Scientist: The site on lipase member H-like, from Sitodiplosis mosellana, features a phenylalanine in the middle of a strand that a binder can pair with. Here are the sequences.

Target: MKEIILLVVFTLATSAMDIEQPKTFFDVQNDVEINLYTLKNPTEPQILVINDTNSIEESHFNRNVPTRIFIHGFQSKGELKTSLTGAYFLKGKKNVNLIGVNWEKASRTFNYLAASRYVEKIGTRAAEFVDFMVDNKIIKLTDLTVIGFSLGAHIAGITGKRVRSGKIPKIVGLDPAKPLFSLDKPDERLDSNDAIHVETIHTSKLGFFDPLGIVSFYPNGGRSQPGCTWDIVRSFFF

Starting minibinder: MKARQTLLAGGRKETIDAEGDADELVDRLMASIYEEVRRITGANPKPARVDIDIPARTPDGRPEATIRITA

Co-folded model of the target and the binder:
Amino acid sequence: MKEIILLVVFTLATSAMDIEQPKTFFDVQNDVEINLYTLKNPTEPQILVINDTNSIEESHFNRNVPTRIFIHGFQSKGELKTSLTGAYFLKGKKNVNLIGVNWEKASRTFNYLAASRYVEKIGTRAAEFVDFMVDNKIIKLTDLTVIGFSLGAHIAGITGKRVRSGKIPKIVGLDPAKPLFSLDKPDERLDSNDAIHVETIHTSKLGFFDPLGIVSFYPNGGRSQPGCTWDIVRSFFF
Amino acid sequence: MKARQTLLAGGRKETIDAEGDADELVDRLMASIYEEVRRITGANPKPARVDIDIPARTPDGRPEATIRITA
């Protein structure tokens, strides 16, 4: 018990000892990175900058295809996994804009408690990106799907709550994170009202078991998966 | 490939044998699920639960899925 308490105190103290005040330890305005993947750049992201239309014009962004936003979970690296981008562009040959919301600086630096407290801020920033893209007629909101894993599922829900341009057509929450989220506080989590169609996929006992979407999928009981069932789980992303 | 889909919804049972590549079969499965969810939930949307059972092995090696939809 004392060793755990001492480790927590030491971690907090070392964070507070950053004398060169970074503009904040995690600055949502500058530290949330928007990464674009397309058929032309299937493995190397291009950075899209909110409120900078030149960043879009100089990228491979395609205005004539659907847009999919993916939001990673706790302790994930910010770049989308090659298993995901490979399934989209190398195997699947999907002609879409696949956009990663990279919040790695918070998701990997903080413990779960602290990282979970950024869910609202990250979701608000993602909504600002969506509104920027819609306001500048770069996307039609009707062509948007937002997908989130774990804490990223709740970030996707907050994105839907904060977008001013209208209601997002579809949000998919994969294994929405349970610790520190509750059914009776829908404003803090993914909720069935966050898009026209909210669906959740329950594959692991580590997430919510309760349904959070208008449609909730439970592959093989929703707690663990044999290897051969992952193709169905994969279809919700592709 | 060939696959069997059994849909259980509202006391109804429907079994469909389908053929195609894996992506085509998954797309048909998902389209059938969404169609039946819409039919069960009607004009007044309420949460639907979709349980999908995919056995690891089948007697003839053909993939099978049993879908149970409740609202």

How do they meet?

Colleague: The binder's third strand runs alongside that target strand, with backbone hydrogen bonds from A48, V50, I52 and I54 to the target's I214, S216, Y218 and N220. The binder's first helix lies over the phenylalanine, F217, and its neighbors. All structures and binding outcomes here are computational estimates, and none has been measured.

Scientist: Each mutant carries one substitution in the working design, the best binder so far. What does I52F do?

Colleague: It is expected to hurt. This strand position keeps its backbone bonds to the target's Y218 and N220, but the side chain trades contact with I232 for F217. A rigid ring may fit here less well than isoleucine.

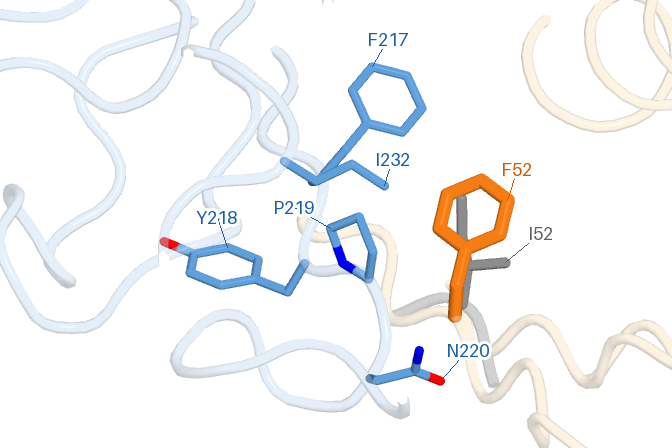
I52F near the target's F217, Y218, P219, N220 and I232, with the old side chain gray, the new one orange and target residues blue. Dashes in these pictures mark polar contacts in a single prediction; a bond that most other predictions lack is treated as absent in the text.

Scientist: And Y34S, on the first helix?

Colleague: That should hurt. The tyrosine hydrogen-bonds to the target's E199 and rests against F217, while serine makes no lasting contact, presumably because its hydroxyl cannot reach that far. The binder's R49 also loses touch with the target's F209.

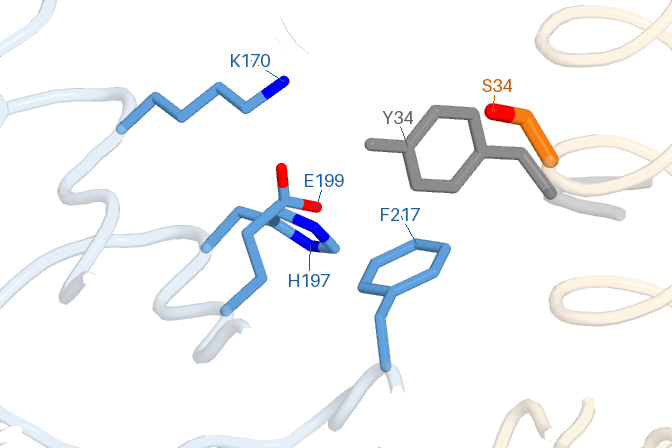
Y34S with the target's K170, H197, E199 and F217.

Scientist: What about G42A, at the end of that helix?

Colleague: This one is expected to help, and it enters the working design. Neither residue makes steady contact with the target, although the binder's M30 now reaches the target's F237. Alanine is less flexible than glycine and may steady the helix, so the benefit is probably indirect.

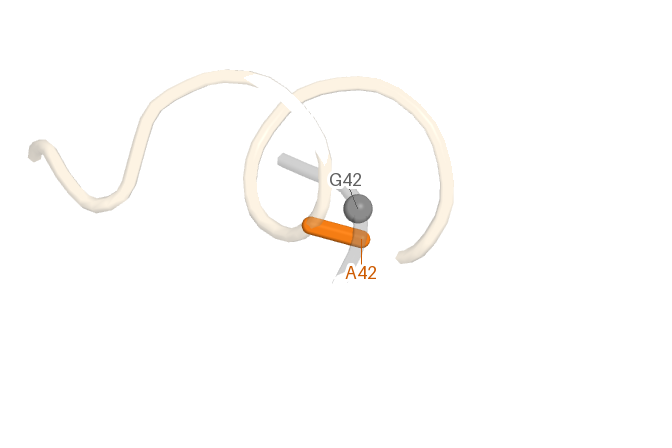
G42A, with no target residue close enough to be drawn.

Scientist: How does Y34A fare?

Colleague: It is predicted to hurt badly. In the current working design, the tyrosine hydrogen-bonds to the target's K170 and E199 and lies against H197 and F217. Alanine gives up all of that. Together with serine, it suggests this spot needs a long side chain, ideally a ring with a polar tip.

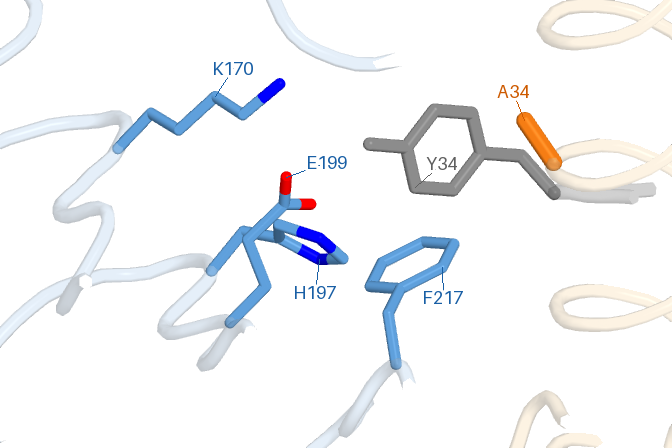
Y34A with the target's K170, H197, E199 and F217.

Scientist: What happens when D51K reverses a charge on the pairing strand?

Colleague: Expect it to hurt. Both side chains only graze the target's Y218. The binder's P47 and R49 gain contact with the target's P211, and R49 adds a hydrogen bond to Y218, so the contacts don't explain the setback.

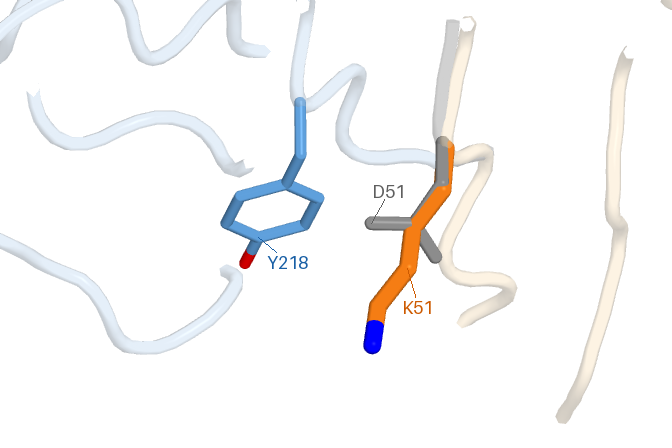
D51K beside the target's Y218.

Scientist: And V50F, next door?

Colleague: It is expected to hurt severely. Valine sits against the target's F217 while its backbone bonds to S216 and Y218. With phenylalanine, the complex cannot be modelled reliably, so the new contacts are unknown. The ring may be too bulky for the middle of the pairing.

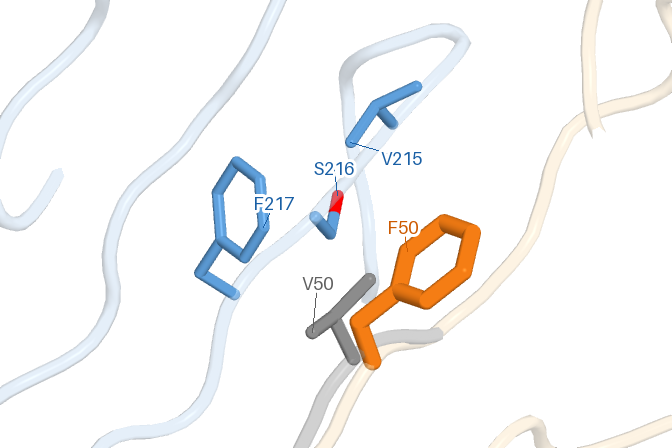
V50F with the target's V215, S216 and F217.

Scientist: What does the shorter side chain of I52V do?

Colleague: The prediction is that it hurts. Valine keeps the backbone bonds and touches the target's F236, as isoleucine does in this working design, but the binder's M30 loses F237. Removing a carbon may loosen the surrounding hydrophobic cluster.

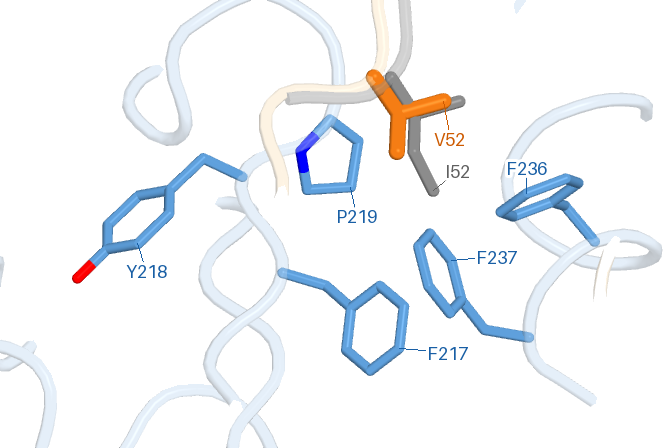
I52V among the target's F217, Y218, P219, F236 and F237.

Scientist: How about D53Y, further along the strand?

Colleague: It is also expected to hurt. Aspartate and tyrosine alike only brush the target's N220 and G221. The ring gains no new partner, and the contacts give no clear reason for the decline.

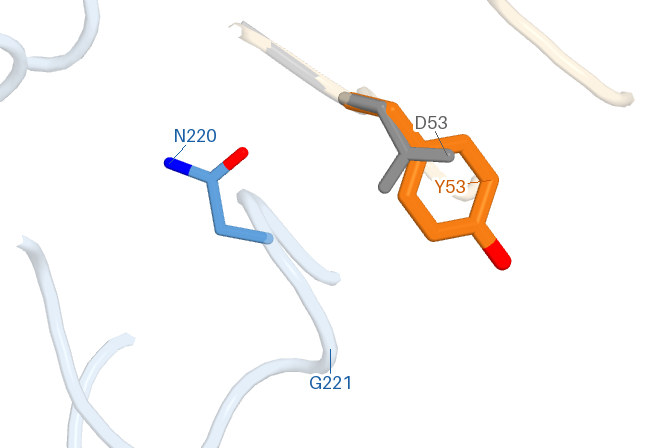
D53Y near the target's N220 and G221.

Scientist: Back on the helix, what does V37L do?

Colleague: It should hurt a great deal. Both residues touch the target's V215, so the partner is unchanged. One inference is that space is tight, and the longer leucine keeps the helix from settling against the target strand.

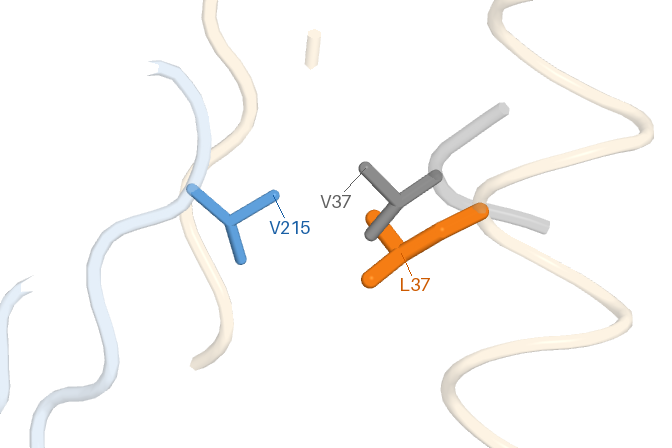
V37L beside the target's V215.

Scientist: And I54F, in the loop after the pairing strand?

Colleague: That is predicted to hurt. Isoleucine nestles against T229, I232, V233 and F236 on a target helix. Phenylalanine keeps the backbone bond to N220 but exchanges T229 for P219. Both are hydrophobic, so shape is the likelier issue.

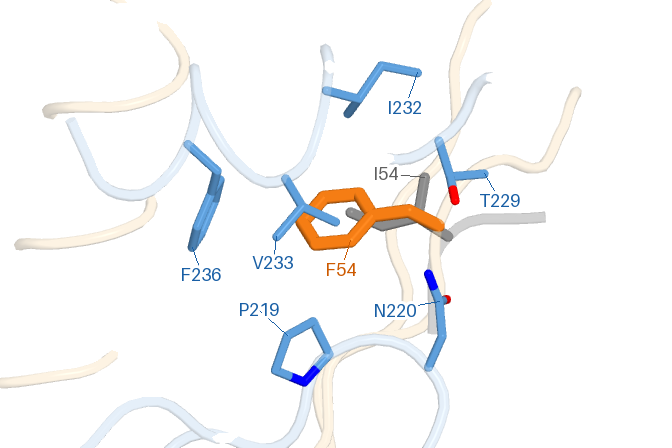
I54F with the target's P219, N220, T229, I232, V233 and F236.

Scientist: What comes of I52L?

Colleague: It is expected to make little difference, so isoleucine stays. Leucine retains the backbone bonds and the target's F236, and adds F217 and P219 without a predicted benefit. With valine and phenylalanine both faring worse, this position seems to prefer a medium-sized aliphatic side chain.

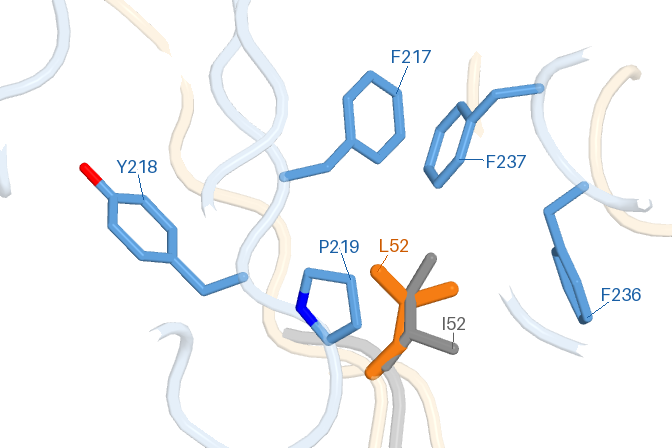
I52L among the target's F217, Y218, P219, F236 and F237.

Scientist: What about A22R, near the start of the first helix?

Colleague: It is predicted to help, and the working design now has both A22R and G42A. Alanine has no lasting target contact, and arginine comes close to the target's K91. Two positive charges would ordinarily repel, so that contact does not account for the gain.

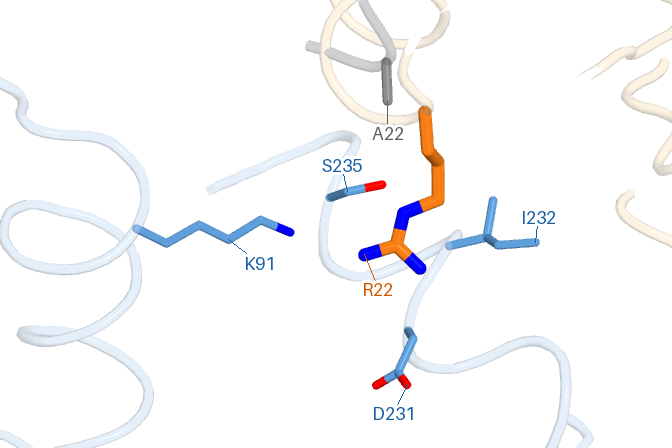
A22R with the target's K91, D231, I232 and S235.

Scientist: How does I54L compare with that design?

Colleague: It is expected to hurt. The backbone bond to the target's N220 survives, but side-chain contacts with T229, I232, V233 and F236 disappear. The binder's V26 and L29 also lose F236, though its I33 gains F217. Leucine branches further from the backbone than isoleucine, which may spoil the fit.

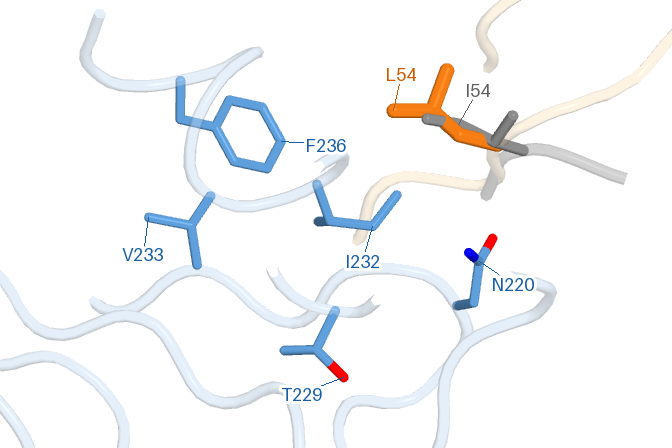
I54L with the target's N220, T229, I232, V233 and F236.

Scientist: And A48L, where the strand pairing begins?

Colleague: That should hurt too. Leucine keeps the backbone bonds to the target's I214 and S216 but loses alanine's contact with V215. The binder's V26 and L29 leave F236, while its D23 forms a salt bridge with the target's R234 and nears the like-charged D231. The extra bulk may shift the whole binder.

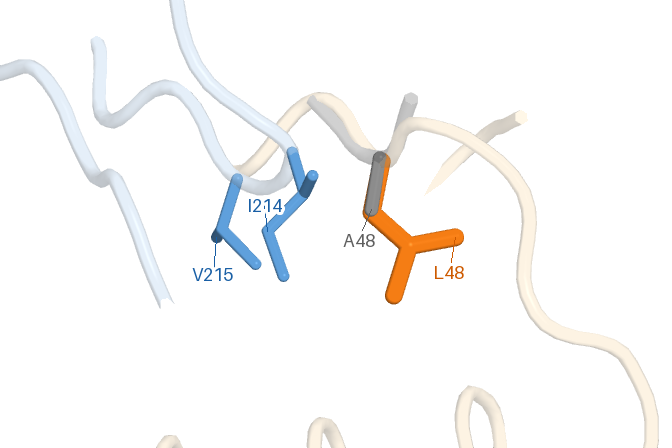
A48L beside the target's I214 and V215.

Scientist: What does T41R do, late in the first helix?

Colleague: It is expected to help, and it joins G42A and A22R in the working design. Threonine makes no steady target contact, whereas arginine lies against the target's I214. Its long hydrocarbon stem can plausibly cover that hydrophobic residue while the charged tip stays in water.

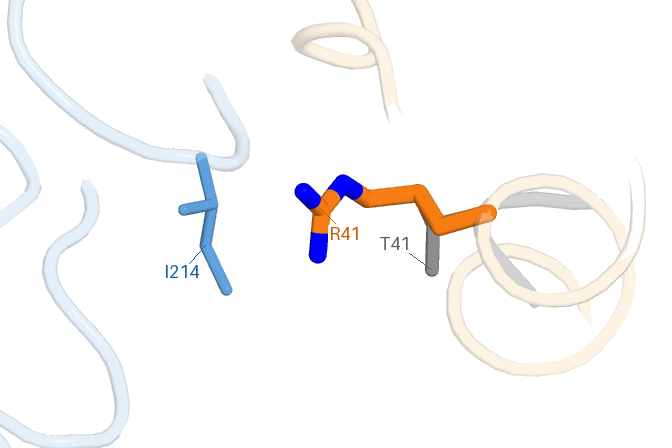
T41R beside the target's I214.

Scientist: How about I67L, on the fourth strand?

Colleague: It is predicted to hurt sharply. Isoleucine only skims the target's F236, and leucine loses even that. The binder's Y34 also comes away from F217. Isoleucine suits strands well and may brace the fold that holds the contact residues in place.

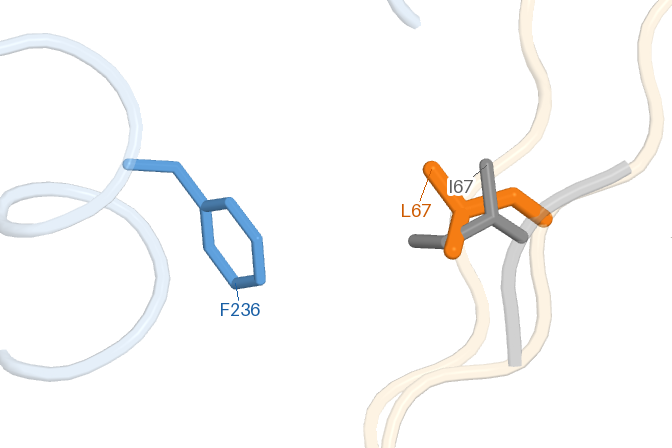
I67L near the target's F236.

Scientist: And P47A, in the loop before the pairing strand?

Colleague: Expect it to hurt a lot. Either residue makes only glancing contact with the target's G213 and I214, yet further away the binder's V26 loses S235 and its I54 loses T229. Proline's ring restricts the backbone, which may help line up the strand.

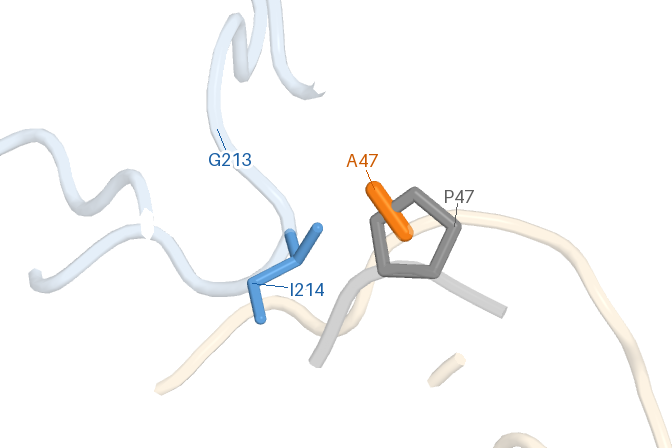
P47A near the target's G213 and I214.

Scientist: What does I54L do now that R41 is present?

Colleague: Again it is expected to hurt. Leucine holds the target's N220 and F236 but loses T229, I232 and V233. The binder's R22 gains a hydrogen bond to S235 and its P55 reaches T229, while its V26 loses S235 and its I52 loses F236. Isoleucine's shape appears to suit this patch in both backgrounds.

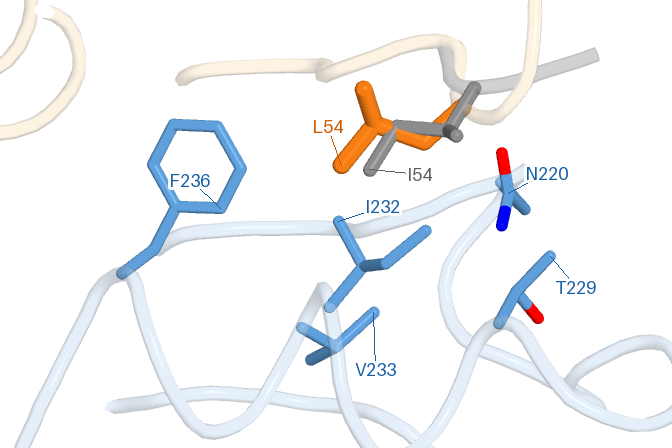
I54L with the target's N220, T229, I232, V233 and F236.

Scientist: Which design is best overall?

Colleague: The one combining A22R, T41R and G42A. It is predicted to bind far better than the starting design, and its interface is modelled with confidence.

Its sequence: MKARQTLLAGGRKETIDAEGDRDELVDRLMASIYEEVRRIRAANPKPARVDIDIPARTPDGRPEATIRITA

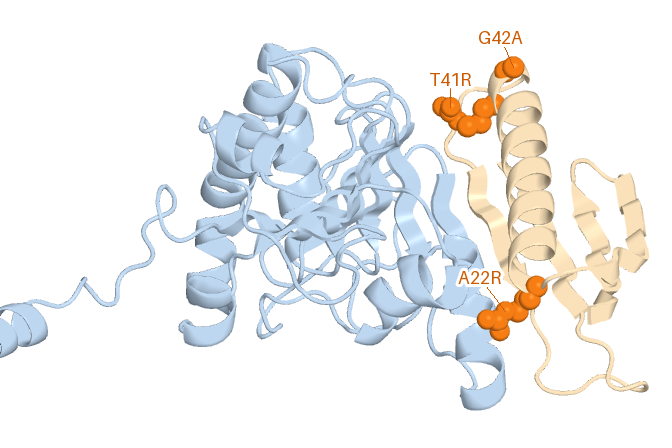
The final complex, with the target pale blue, the binder pale orange and the side chains that differ from the start as orange spheres.

Scientist: So what does this target want from a binder?

Colleague: The predictions favor a strand that pairs with the target's I214 through N220, backed by a helix whose V26, L29, M30 and I33 together cover the target's F217, F236 and F237. On the binder, they favor tyrosine at 34 to reach the target's K170 and E199, small side chains at 37, 48 and 50, isoleucine or leucine at 52, and isoleucine at 54 against the target helix. Around the edges, they favor arginine at 22 and 41 and alanine at 42, though only R41 has a contact that readily explains its gain.

They argue against shrinking Y34, adding bulk at 37, 48 or 50, and placing phenylalanine at 52 or 54. They also favor keeping the binder's P47, D51, D53 and I67, even though these have little contact with the target.